Target, the bacterial ribonuclease VapC: MIVVDTNVLVRLLVDDPGSGEQVRTARTRVKHAKQVFVPQVVQAETVWVLESAYGLDKTTIISILEHLARNQAFVLQHEASHQKALSAYRKGSADFADYLIWAQCEAAGHPLLTFDRRLARTAGVIGLGP

Starting binder, a nanobody: QVQLQESGGGLVQPGGSLRLSCAASGRTFSFFSMSWFRQAPGKEREFVAVAGPSGGSTFYADSVQGRFTVSRDDAKNTVYLQMNSLKPEDTAVYYCAIGLALLWDIFPDYWGQGTQVTVSA

In silico complex, binder last:
Amino acid sequence: MIVVDTNVLVRLLVDDPGSGEQVRTARTRVKHAKQVFVPQVVQAETVWVLESAYGLDKTTIISILEHLARNQAFVLQHEASHQKALSAYRKGSADFADYLIWAQCEAAGHPLLTFDRRLARTAGVIGLGP
Amino acid sequence: QVQLQESGGGLVQPGGSLRLSCAASGRTFSFFSMSWFRQAPGKEREFVAVAGPSGGSTFYADSVQGRFTVSRDDAKNTVYLQMNSLKPEDTAVYYCAIGLALLWDIFPDYWGQGTQVTVSA
């Protein structure tokens, strides 16, 4: 089992198979290791990179996140929180990272305070207003 | 809810041609790899060809290089395999698969039902 950073994960998820030798090396290492551990911070940063650097729309990002959660090559840190955040992300309009924060707070039994009206619509979240 | 349906298989003479199609439904896969595998009786399933994400590269197994061409139509959510100069050793059930761009052969997430190709000697 190996651990990947955000740059490696993004390339594994959306890069072209014909990309250069660095991509081929990453693929070979993943194939040999058979499993890749994905830290939760990497899960959050990956979505930001897909949105801002790759310009992917939300529907495409949700498809990639669903694929990541289902694919046997990946072991997600706090998988239950990932699935909970993804479910909320489909229905709501806040950022995926906000829903990961919410899911962790729920798991820890702690209230989440926010100034973000979009996130405040989520169950158990306390909106503080503007 | 994702379904992959292959078509275009059949019986063909050596040296002949066939075109396989695989239509995906349930969601769009433009950012995923779409690939073909085959399995002959009593053998393990083997890689044939992959079309990377839209506008991306293609790769082929050595045994089919120069004879087979993979392509995709993202508007129709469909991958194709043009098979020319067919040989008896190409006889197999052909499967389409969808997976992550760089992980297309490690753990494909979706598999089709398969279509039989028979090349009679």

The site spans target helices around Leu12, Arg27 and His67, plus nearby loops and Phe74. The binder's CDR3 loop makes most of the starting contacts. Numbering is sequential along each chain, not by antibody convention. All structures and outcomes are computed, so real binding may differ. Each step mutates the template, the best design so far.

## Step 1

Problem: Which way do Phe31Leu, Leu103Ile and Phe107Pro shift predicted affinity?

Solution: Downward. The original residues rest against target Leu56, Val30 and Ala73, respectively, and the mutant has no reliable pose. Proline cannot donate a backbone hydrogen bond, but no single mutation can be blamed.

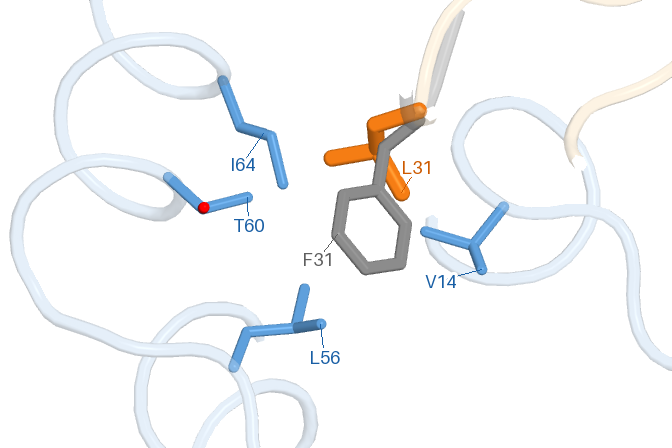
Phe31Leu is shown with target Leu56 and Thr60, with the old side chain gray, the new orange and target residues blue. Only one of the repeated predictions is pictured each time, with dashes for its possible hydrogen bonds; the text goes by what most predictions agree on, which may be fewer bonds.

## Step 2

Problem: Could Pro53Ile, Asp105Tyr and Asp109Gln boost predicted binding?

Solution: No, they likely reduce it. Pro53 touches target Pro17, Asp109 hydrogen-bonds to target His67, and Asp105 forms salt bridges with target Arg27 and Lys31. The new pose is uncertain, but neutral tyrosine cannot keep those bridges.

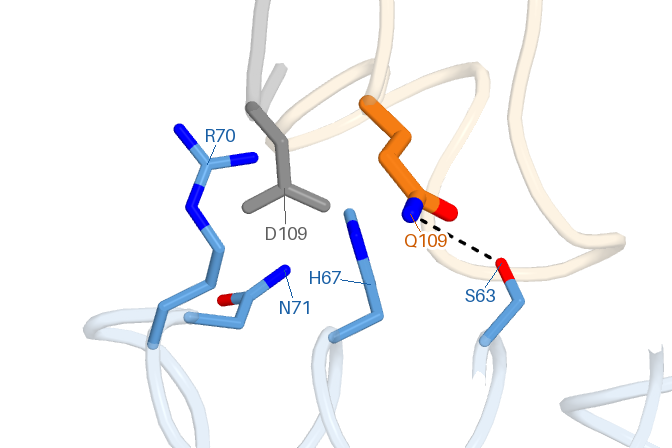
Asp109Gln is shown with target His67 and Arg70.

## Step 3

Problem: Do Ser57Gly and Asp105Trp damage the modelled interface?

Solution: Yes, binding likely suffers. They remove the hydroxyl facing target Asp16 and the charge facing target Arg27 and Lys31. Either loss could explain why no dependable pose emerges.

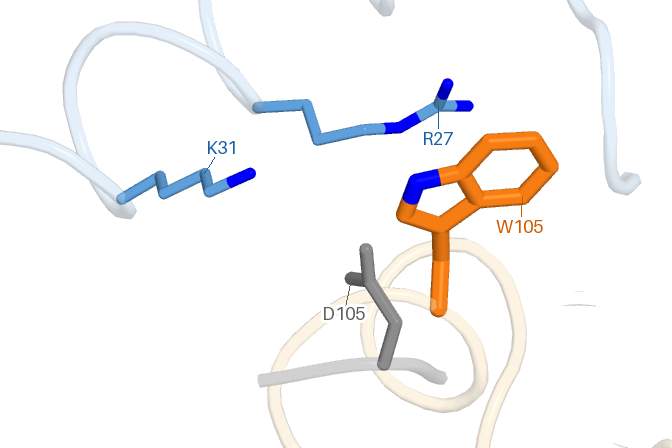
Asp105Trp is shown with target Arg27 and Lys31.

## Step 4

Problem: Predict how Phe32Tyr, Ala101Phe and Phe107Asp shift affinity.

Solution: Affinity likely drops. Phe32 lies against target Ile64 and Phe107 against target Ala73, while Ala101 grazes the target's Leu13 loop. A ring at 101 may be too bulky, though the mutant's placement is unresolved.

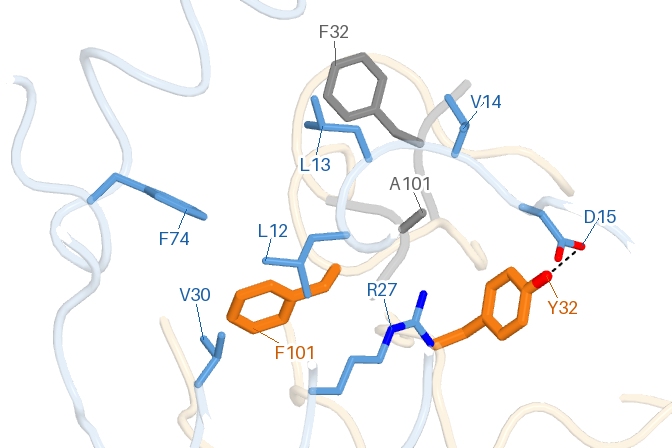
Ala101Phe and Phe32Tyr are shown with target Leu13, Val14 and Phe74.

## Step 5

Problem: Could Phe31Val strengthen predicted binding?

Solution: Yes, it likely does, and it joins the template. This CDR1 position trades target Leu56 for Ile64 while keeping Thr60, and binder Ala101 gains a backbone hydrogen bond with target Leu13. The compact valine may let the loops settle closer.

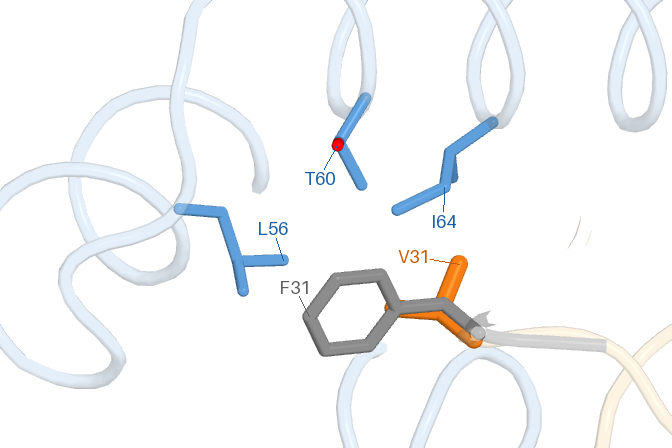
Phe31Val is shown with target Leu56, Thr60 and Ile64.

## Step 6

Problem: Does Asp109Leu harm the modelled interface?

Solution: Yes, binding likely suffers. Aspartate hydrogen-bonds to target His67 and Asn71, which leucine's side chain cannot do. That may matter in this template, although the new pose is unclear.

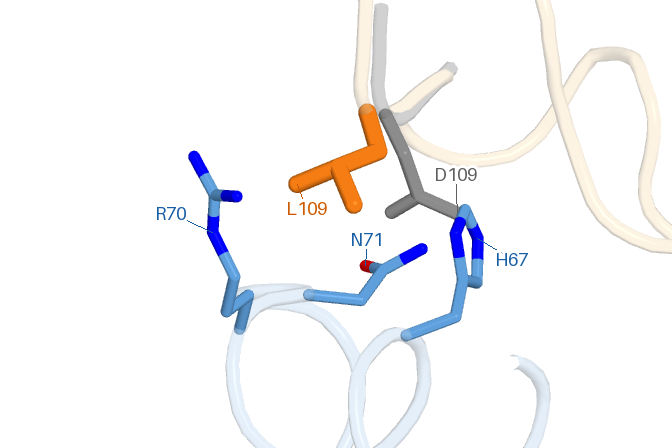
Asp109Leu is shown with target His67, Arg70 and Asn71.

## Step 7

Problem: In which direction do Pro53Val, Ala101Val and Phe107Leu move predicted affinity?

Solution: Sharply downward, with no trustworthy pose. Pro53 and Phe107 had contacted target Pro17 and Ala73. Branching at 101 may crowd its backbone bond with target Leu13, but the effects cannot be separated.

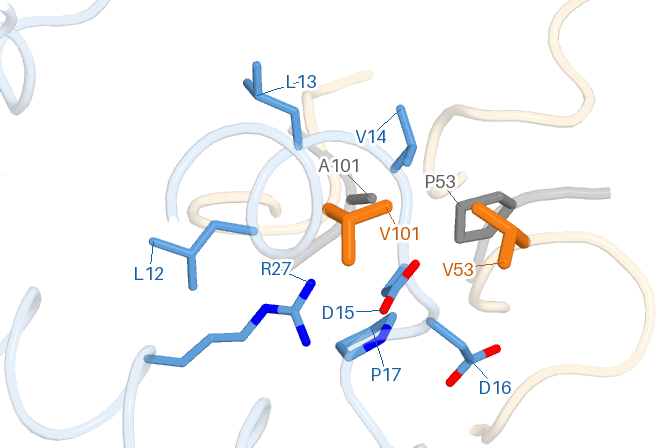
Ala101Val and Pro53Val are shown with target Leu13, Val14 and Pro17.

## Step 8

Problem: Could Ile106Leu boost predicted binding?

Solution: Yes, it likely does, and the template takes it up. The side chain leaves target Lys31 for Val30 and Ala73, plausibly better partners for a hydrocarbon. Binder Leu102 loses contact with target Asp15.

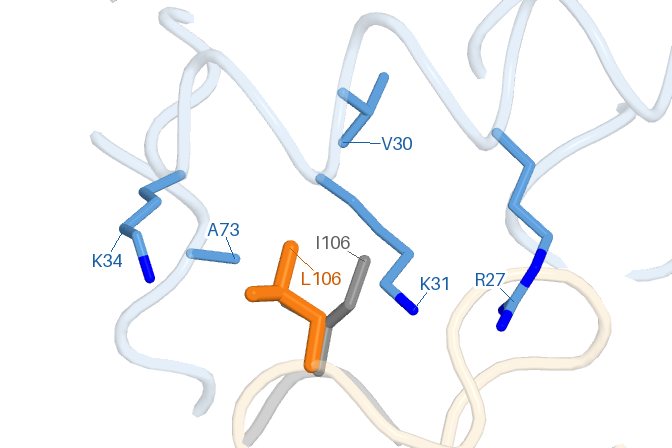
Ile106Leu is shown with target Val30, Lys31 and Ala73.

## Step 9

Problem: Does Asp109Leu damage the modelled interface of this template?

Solution: Yes, binding likely suffers badly. The side-chain hydrogen bond to target His67 is again removed, and no convincing pose shows anything replacing it.

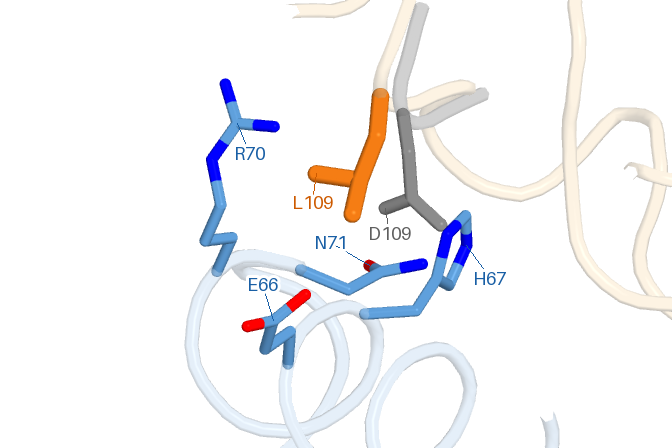
Asp109Leu is shown with target His67, Arg70 and Asn71.

## Step 10

Problem: Predict how Ser57Arg and Leu100Tyr shift affinity.

Solution: Affinity likely drops steeply. Ser57 bonds to target Asp16, and Leu100 nestles among target Leu13, His67 and Phe74. Both replacements are larger, but without a credible pose, crowding is only a guess.

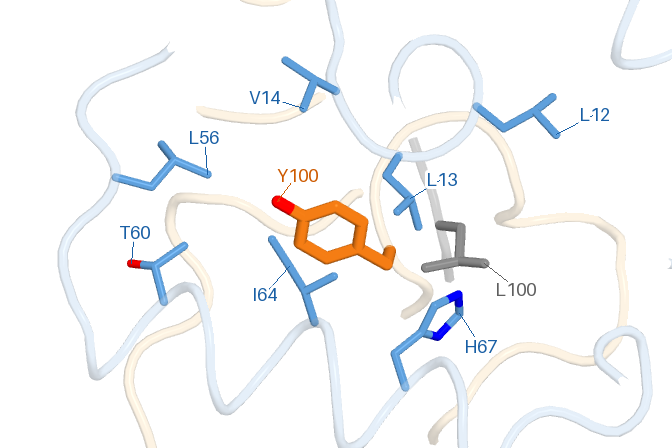
Leu100Tyr is shown with target Leu13, Ile64 and His67.

## Step 11

Problem: Could Gly56Arg, Leu102Gln and Asp109Leu together improve predicted binding?

Solution: Yes, they likely do, and all enter the template. Gln102 keeps leucine's backbone bonds to target Leu12 and Arg27 and adds hydrogen bonds to the backbone of target Asp15 and Asp16. Leu109 leans on target His67 and Arg70, while Arg56 finds no lasting partner. Since Asp109Leu loses alone, its companions may compensate, though neither is tested separately.

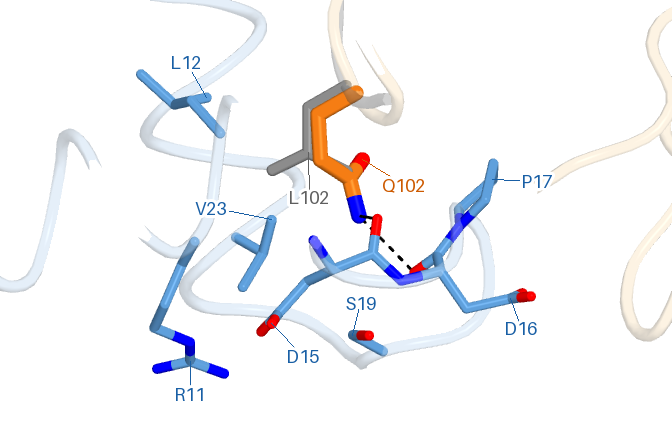
Leu102Gln is shown with target Leu12, Asp15 and Asp16.

## Step 12

Problem: Do Ser57Arg and Leu100Tyr harm the modelled interface now?

Solution: Yes, binding likely suffers greatly. Arg57 swaps serine's bond to target Asp16 for a salt bridge with Asp15, and Tyr100 bonds to the backbone of target Ile64 and Leu68. However, binder Leu103 loses target Arg27 and Val30, so the gains may cost packing elsewhere.

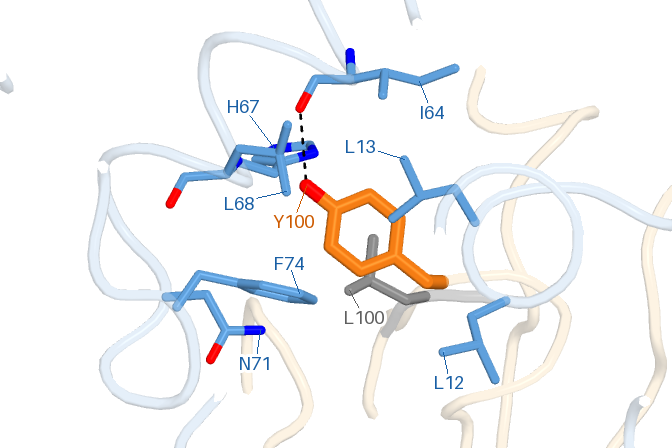
Leu100Tyr is shown with target Ile64, Leu68 and Phe74.

## Step 13

Problem: Which way do Pro53Ala, Arg56Gly and Ser57Gly shift predicted affinity?

Solution: Downward. The trimmed CDR2 only brushes target Asp16 and Pro17, although binder Val50 now reaches Pro17. Losing serine's hydrogen bond to Asp16, or making the loop more flexible, may explain the decline.

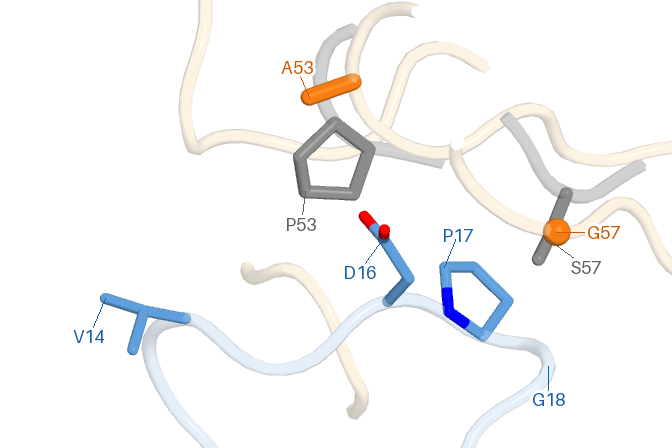
Ser57Gly and Pro53Ala are shown with target Asp16 and Pro17.

## Step 14

Problem: Could Leu100Tyr alone boost predicted binding?

Solution: No, it likely reduces it. Tyrosine again bonds to the backbone of target Ile64 and Leu68, but binder Val31, Phe32 and Leu103 lose target Ile64, His67 and Arg27, respectively. In this pose, the ring seems to displace its neighbours. The milder decline suggests Ser57Arg adds harm in step 12.

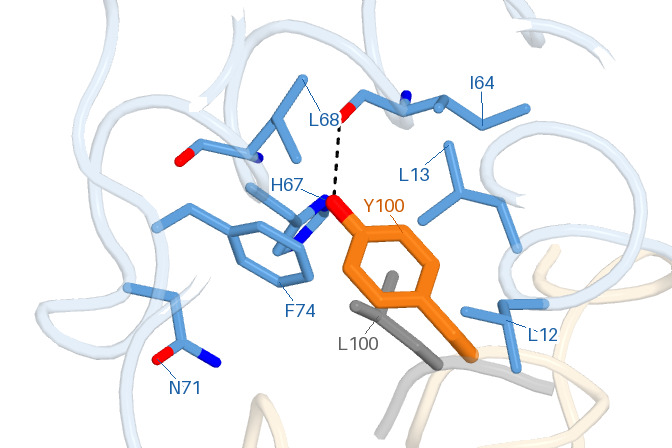
Leu100Tyr is shown with target Ile64, His67 and Leu68.

## Step 15

Problem: Do Leu100Tyr and Phe107Glu damage the modelled interface?

Solution: No, they likely benefit binding, and both are kept. The binder shifts: Tyr100 retains leucine's partners, adds target Ile64 and hydrogen-bonds to target His67. Position 107 leaves target Gln72 and Ala73, and its backbone bond moves from Asn71 to His67. Binder Val31 leaves target Thr60 and Ile64 for Val14 and Asp15. Phe107Glu is the only difference from step 14, so it may permit a pose that accommodates tyrosine, but it is never tested alone.

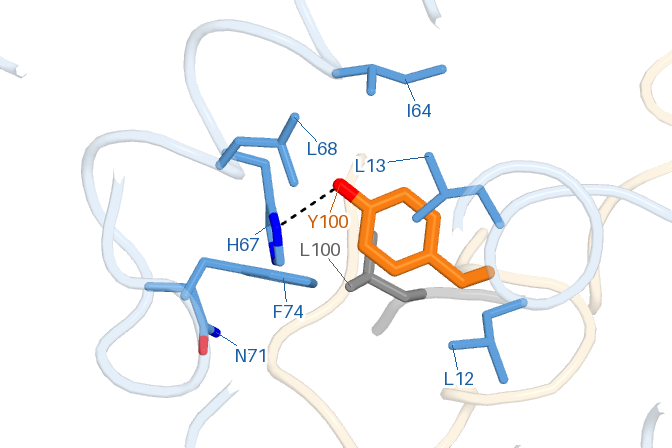
Leu100Tyr is shown with target Leu13, His67 and Phe74.

## What this target wants

The best design comes from step 15, with a confidently modelled interface and predicted binding far better than at the start: QVQLQESGGGLVQPGGSLRLSCAASGRTFSVFSMSWFRQAPGKEREFVAVAGPSGRSTFYADSVQGRFTVSRDDAKNTVYLQMNSLKPEDTAVYYCAIGYAQLWDLEPLYWGQGTQVTVSA

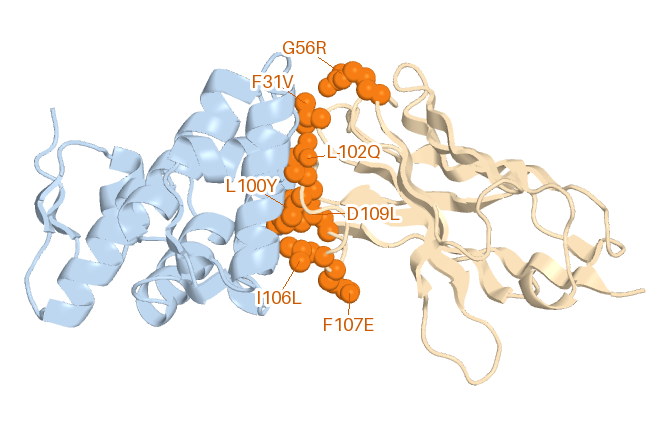
The final complex shows the target in pale blue, the binder in pale orange and side chains changed from the start as orange spheres.

The predictions favor an interface carried by CDR3. Small Ala101 and polar Gln102 pair with the backbone of target Leu13 and Leu12. Tyr100, Leu103 and Leu106 supply hydrophobic bulk around target Phe74, while acidic Asp105 meets target Arg27 and Lys31. Outside CDR3, compact Val31 and aromatic Phe32 cover target Val14, and Arg56 forms a salt bridge with target Asp15 in the final pose.

They disfavor designs that enlarge Ala101, remove the charge at 105 or replace Ser57, although these changes are only tried in combinations. Avoid introducing Tyr100 or Leu109 alone: tyrosine is favored only alongside Glu107, and leucine only alongside Arg56 and Gln102.